# A helical minibinder against a Snodgrassella DUF1090 protein

The target was a DUF1090 domain-containing protein from Snodgrassella, possibly represented here by just one domain. Its site was largely helical, rich in glutamine and lysine, with hydrophobic side chains among them. Every structure and binding outcome below was computed, and none was measured in an experiment.

Target sequence: MNYSRTLEGTLLALALSATFSAIAADNWQTCKEKQQQIEKQLQYARANNNQKQINRLNIQKTDIAQNCSNEDLRQKYTQKIDKLTNKINENQRKLDKAQAKGDIDKVTDLQNKLNENKAKLQQAKQNFARFEQAAKQ

Starting binder, 63 residues: QTKEILETVDKIFDLQFILQRMDNAEAGADDSDAADEEEDELEKKLAEAQAELQKLLEEAANA

The binder had two helices joined by a loop. On helix 1, Phe13 and Phe17 lay against the target stretch from Gln41 to Gln60, while Asp14 paired with target Lys52 and Arg56. Acidic residues farther along met target Lys76, Lys80 and Lys83. Each design was made from the best one so far, the working design, and compared with it.

## The N-terminal end and the face toward target Tyr44

The first design changed Leu6 to His and Asp31 to Pro. Leu6 had grazed target Asn48, and Asp31, in the loop, had formed a salt bridge with target Lys83. By the model's reckoning this was a stronger binder, and it became the working design. His6 hydrogen-bonded to target Tyr44, Pro31 only brushed Lys83, and binder Asp14 gained a bond to target Gln53. Histidine may have suited this polar edge, or proline may have stiffened the loop, but their effects could not be separated.

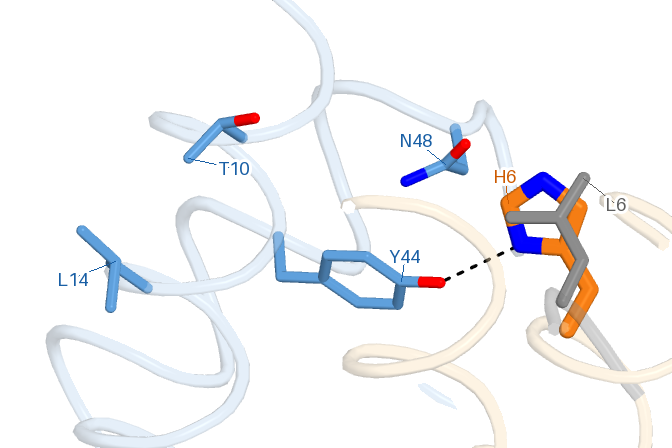
Leu6 to His near target Tyr44 and Asn48, with the old side chain gray, the new one orange and target residues blue. In every panel, a dashed line is a polar contact in that particular model; the text goes by what most predictions agree on, which may be fewer bonds.

Next came Gln1 to Leu, at a terminal position with no steady target contact. Set against the working design, the variant was predicted to bind far more weakly. The model found no pose it could trust, and the contacts offered no explanation.

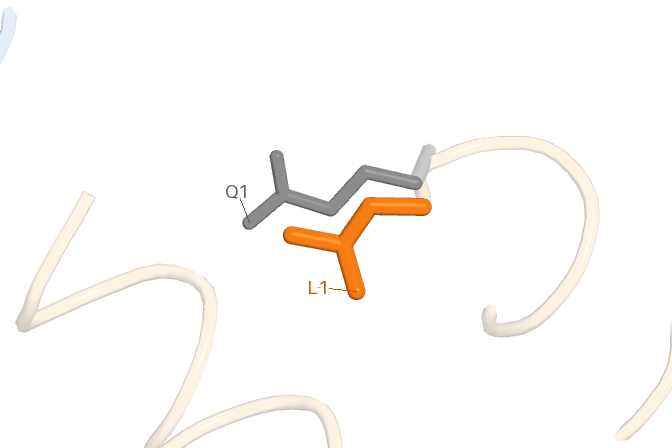
Gln1 to Leu, laid onto the earlier pose, with no target residue near enough to draw.

Another design combined Val9 to Glu, Phe13 to Met and Gln50 to His. Val9 and Phe13 had both rested on target Phe20 and Tyr44, with Phe13 also reaching Gln41, Gln53 and Leu57, while Gln50 on helix 2 had met target Ala22. The prediction was a step back. The pose shifted, Glu9 hydrogen-bonded to Tyr44 and His50 to the target backbone, but Met13 kept only Gln53 and Leu57. Losing the ring's broad coverage was one plausible cause.

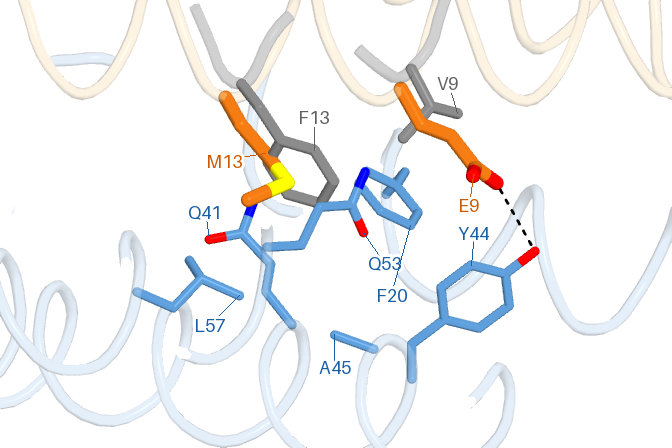
Phe13 to Met and Val9 to Glu among target Phe20, Gln41, Tyr44, Gln53 and Leu57.

Ile5 to Ser replaced a helix 1 residue that lightly touched target Leu16 and Tyr44. Modelled with the target, this seemed a weaker binder. Ser5 made no steady contact, and binder Asp14 lost its bridge to target Lys52. Even slight hydrophobic cover may have helped seat this end of the helix.

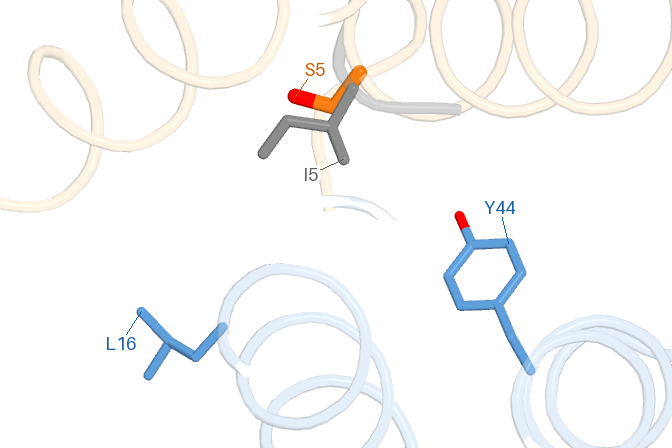
Ile5 to Ser beside target Leu16 and Tyr44.

Phe13 to Gln came with Ala63 to Asn, altering the ring beside target Tyr44 and a terminal residue that skimmed target Thr6. In short, the model expected worse binding. Gln13 held only target Phe20 and Gln53, and Asn63 had no steady partner. As with methionine, a flexible chain probably covered less than the ring, though neither replacement was tried alone.

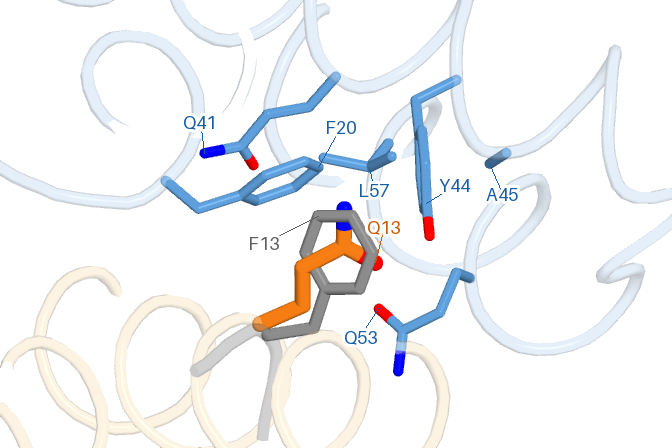
Phe13 to Gln facing target Phe20, Gln41, Tyr44, Gln53 and Leu57.

## Helix 1 along target Gln53 to Asp63

Binder Gln20, late in helix 1, had lain on target Gln60 and hydrogen-bonded to its backbone and to Asp63. Mutating Gln20 to Phe made the design bind better in the prediction, and it became the working design. The ring packed against target Ile59, Gln60 and Asp63, while binder Asp10 gained a salt bridge to target Lys52. Polar side chains have nonpolar stems, and covering these together with Ile59 apparently outweighed the lost hydrogen bonds.

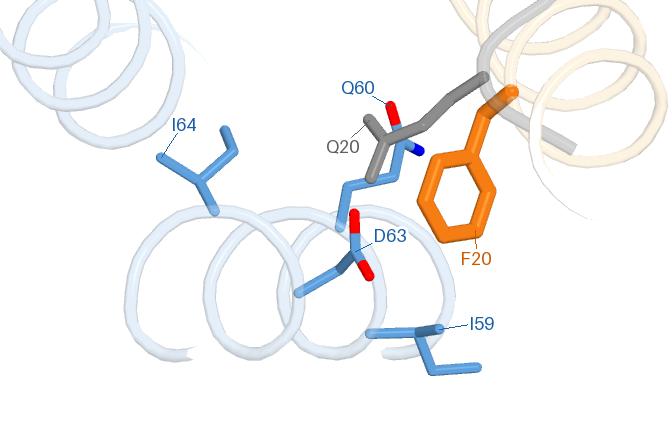
Gln20 to Phe against target Ile59, Gln60, Asp63 and Ile64.

That same binder position then went from Phe20 to Met, alongside Ala61 to Arg, where the alanine had loosely met the target between Thr6 and Ala13. The model judged this a weaker binder. In a shifted pose, Met20 lay against target Lys34, Ile38, Gln60 and Ile64, and Arg61 just reached target Leu16. Either the lost ring or the bulky arginine could have unsettled the fit.

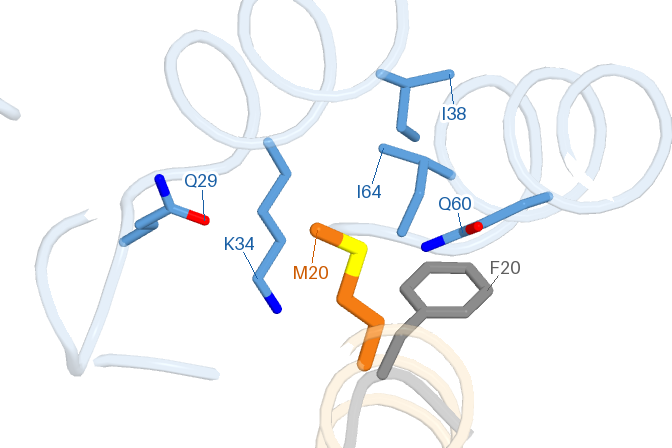
Phe20 to Met near target Lys34, Ile38, Gln60 and Ile64, with the old binder laid onto the new pose.

Asp10 to Ser, Ile12 to Leu and Phe17 to Tyr were made together. Asp10 had bonded to target Asn50, Lys52 and Gln53, Ile12 had leaned on target Phe20, and Phe17 on target Arg56 and Gln60. Beside the working design, the variant was computed to be far weaker. The pose moved, Ser10 bonded to Arg56, Leu12 lost contact, and Tyr17 lay against target Gln60 and Asp63. Binder Asp14 also let go of Lys52, so disruption of that charged network was a likely contributor.

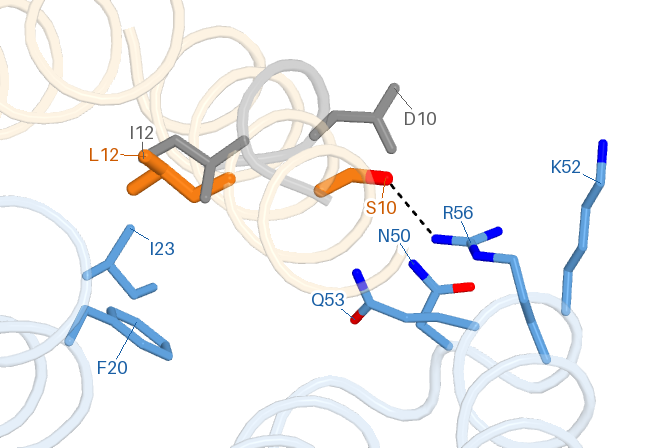
Asp10 to Ser and Ile12 to Leu near target Phe20, Asn50, Lys52, Gln53 and Arg56.

## Helix 2 and the edges of the interface

On helix 2, Asp40 to Ser and Leu57 to Gly removed a salt bridge to target Lys87 and a side chain resting on target Ala13, Leu16 and Ser17. Predicted binding was about unchanged. Ser40 had no steady partner and Gly57 made only glancing contact, but binder Leu53 now packed on Leu16, perhaps compensating.

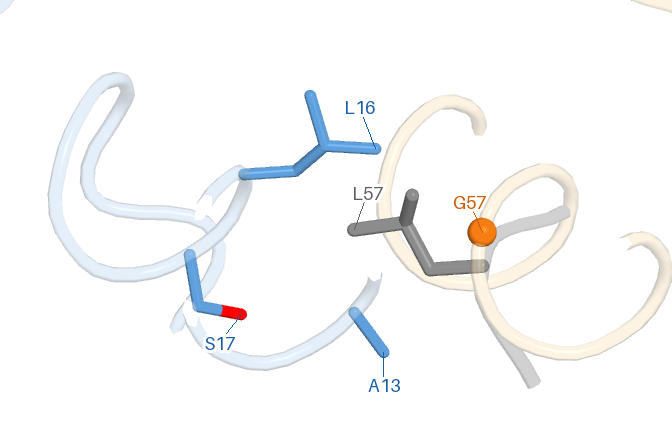
Leu57 to Gly opposite target Ala13, Leu16 and Ser17.

Glu39 to Met was paired with Glu43 to Arg. Glu39 had no steady contact in the working design, whereas Glu43 bridged to target Lys80. In the modelled complex, binding seemed no different. Met39 stayed free, and Arg43 paired with target Asp26 while sitting near the like charge of Lys80. With opposite charges nearby, this spot could apparently accommodate either sign.

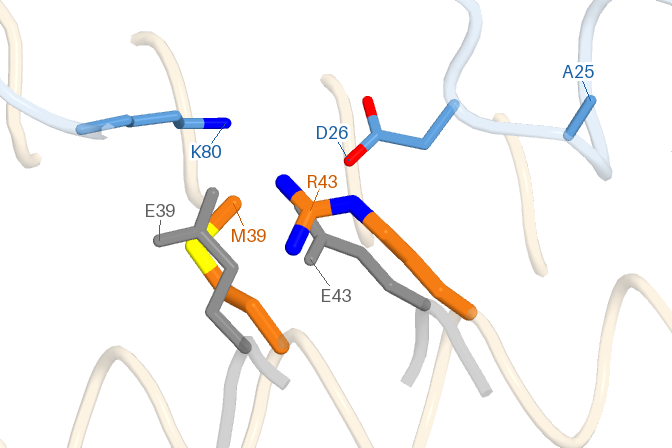
Glu43 to Arg and Glu39 to Met near target Ala25, Asp26 and Lys80.

His6 to Pro and Glu43 to Gln altered the residues that bonded to target Tyr44 and Asn48 and to target Lys80, respectively. The upshot was no expected change in binding. Pro6 only grazed Tyr44, Gln43 bonded to target Asn27, and binder Glu39 took over Lys80. The histidine's hydrogen bonds thus appeared dispensable, at least in this combination.

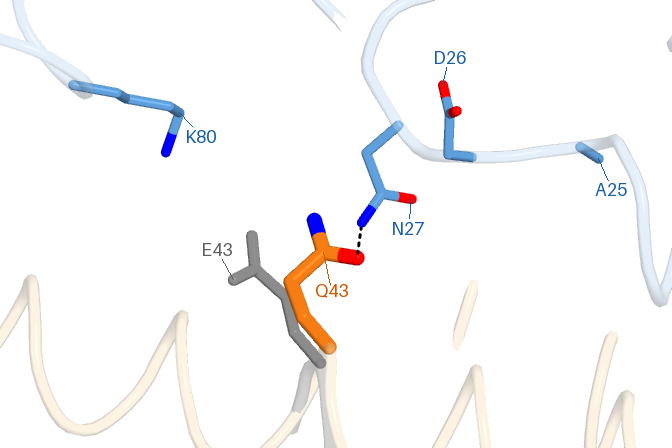
Glu43 to Gln among target Ala25, Asp26, Asn27 and Lys80.

Pro31 to Ala and Asp40 to Glu changed a loop residue without steady contact and the partner of target Lys87. The pair left predicted binding much as it was. Ala31 brushed target Lys83, and the longer Glu40 reached both Lys87 and target Lys120. Salt bridges at an exposed edge compete with water, which may be why adding one, like removing one earlier, mattered little.

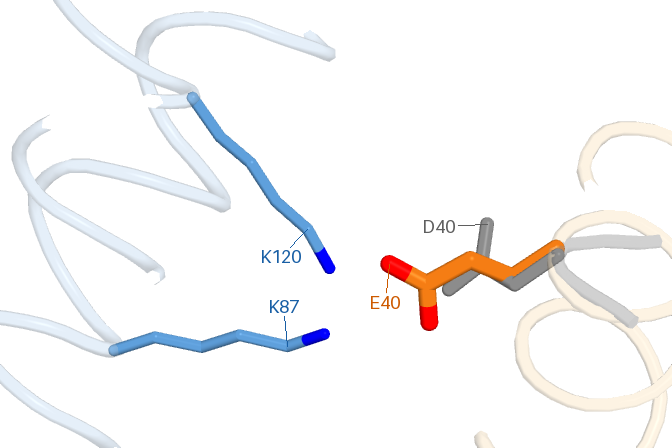
Asp40 to Glu with target Lys87 and Lys120.

Ile5 to Arg, Glu43 to Asp and Ala63 to Val came next. Ile5 had skimmed target Leu16 and Tyr44, Glu43 had held target Lys80, and Ala63 had been free. By the model's estimate this was a far weaker binder. Asp43 kept its bridge and Val63 stayed free, but Arg5 only grazed Tyr44, the pose shifted, and binder Val9 and Ile12 left target Phe20. Given the serine result, losing Ile5 was the likeliest cause, though it was not isolated here.

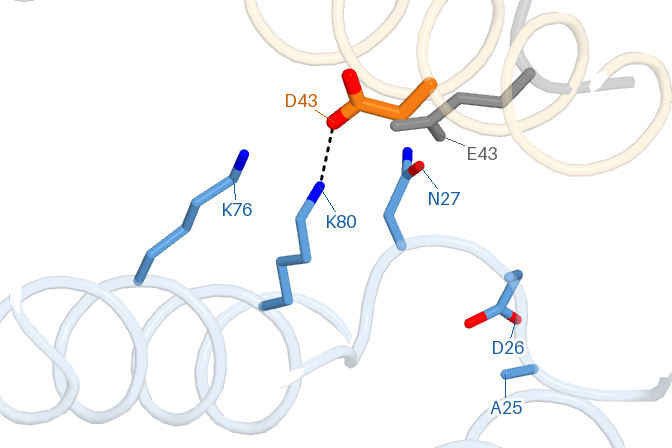
Glu43 to Asp near target Asp26, Lys76 and Lys80.

Lys11 to Arg, at a position with no steady contact, accompanied Gln50 to Glu, where the glutamine had lain on target Phe20 and bonded to its backbone. Compared with the working design, this was an equivalent binder in the model. Arg11 remained unengaged, while Glu50 settled on target Ile23 and Ala24 and bonded to the Ala24 backbone, probably an even trade.

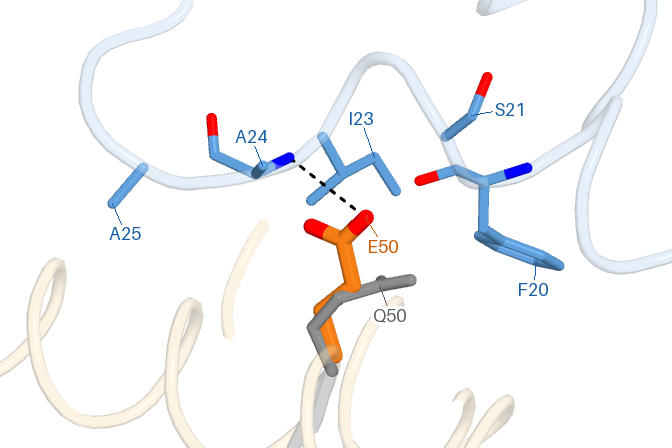
Gln50 to Glu along target Phe20, Ile23 and Ala24.

## Around target Gln60, the loop and the C-terminal end

One design combined Asp14 to Gln, Phe20 to Asn and Glu43 to Val. Asp14 had held target Lys52, Gln53 and Arg56, the ring had covered target Ile59, Gln60 and Asp63, and Glu43 had paired with target Lys80. The computed result was neither gain nor loss. Gln14 and Val43 made only faint contact, but in a shifted pose Asn20 bonded to target Lys34 and Gln60, and binder Asp10 picked up Arg56. The rearrangement may have offset the losses, so the ring was apparently not the only workable choice.

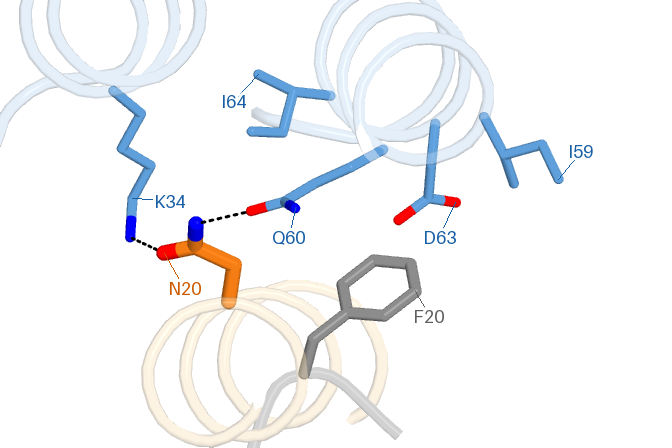
Phe20 to Asn among target Lys34, Ile59, Gln60 and Asp63.

Phe17 to Leu, made alone, replaced the ring lying on target Arg56 and Gln60. Modelled in the complex, the variant looked like a weaker binder. Leu17 kept only Gln60, the pose shifted, and binder Asp10 lost target Asn50 and Lys52. A flat ring can lie along an arginine, and packing on Arg56, also missing in the tyrosine design, probably helped hold the helix in register.

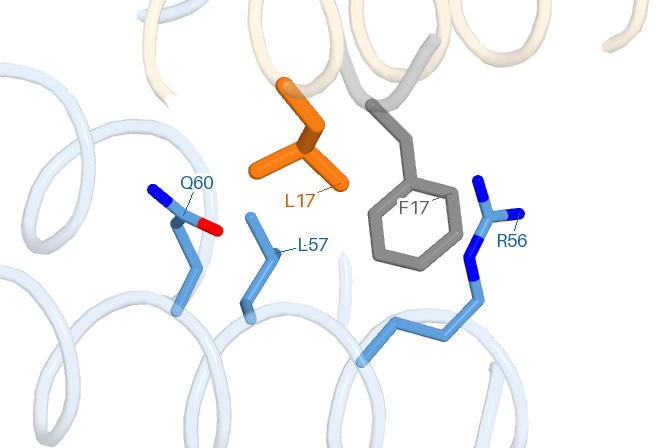
Phe17 to Leu beside target Arg56, Leu57 and Gln60.

Ala27 to Arg in the loop was joined by Glu43 to Asn and Ala60 to Tyr on helix 2. Neither alanine had a steady contact, and Glu43 had bridged to target Lys80. Put briefly, the model expected better binding, and this became the working design. Arg27 paired with target Asp63, Tyr60 bonded to target Glu8 and packed on Leu12, and Asn43 brushed target Ala25 and Asp26. The pose shifted, taking helix 1 off target Phe20. New contacts at both ends plausibly helped, though no single mutation could be credited.

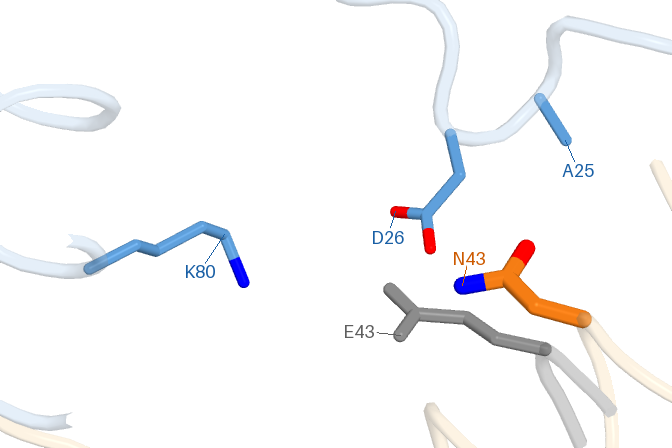
Glu43 to Asn near target Ala25, Asp26 and Lys80.

Phe17 to Lys and Leu57 to Lys put charges where the old residues had packed on target Arg56 and Gln60, and on target Leu12 and Leu16. Together they worsened predicted binding. Lys17 kept only Gln60 and Lys57 only Leu16, the pose moved, and binder Asp10 again lost target Asn50 and Lys52. The resemblance to the Leu17 design pointed to position 17, although lysine may also have suited the leucine patch poorly.

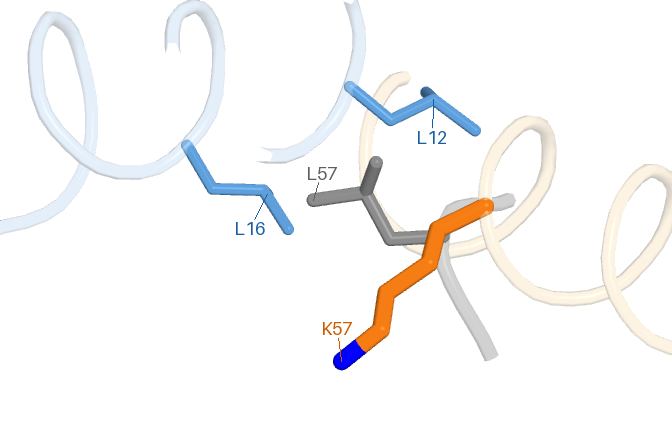
Leu57 to Lys against target Leu12 and Leu16.

## What the target wants from a binder

The best design carried Leu6 to His, Gln20 to Phe, Ala27 to Arg, Asp31 to Pro, Glu43 to Asn and Ala60 to Tyr. It was predicted to bind far better than the start, with a confidently modelled interface.

Final binder: QTKEIHETVDKIFDLQFILFRMDNAERGADPSDAADEEEDELNKKLAEAQAELQKLLEEYANA

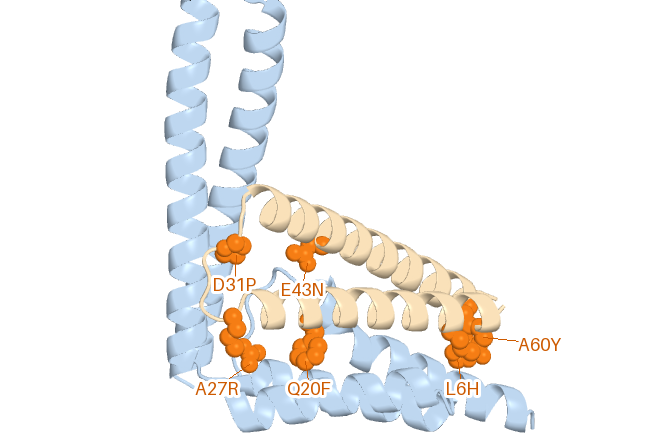
The final complex, with the target pale blue, the binder pale orange and the side chains that differ from the start as orange spheres.

The predictions favored a row of phenylalanines on binder helix 1: Phe13 against target Gln41, Tyr44, Gln53 and Leu57, Phe17 on target Arg56 and Gln60, and Phe20 on target Ile59, Gln60 and Asp63. Single mutations supported positions 17 and 20, although asparagine at 20 was tolerated in one rearranged design. Beside the rings, the favored designs kept a hydrophobic residue at 5 and acids at 10 and 14 facing target Lys52 and Arg56, with the acid at 14 replaceable in that same design. Arg27 toward target Asp63 and Tyr60 toward target Glu8 and Leu12 were favored as part of one set of mutations.

Binder positions 39, 40 and 43, near the target's lysines, seemed permissive. The changes to avoid, on these predictions, were replacing Phe13 or Phe17, putting a polar or charged residue at 5, dropping the acid at 10 (tried only in combination), and placing leucine at the N-terminus, whose large penalty remained unexplained.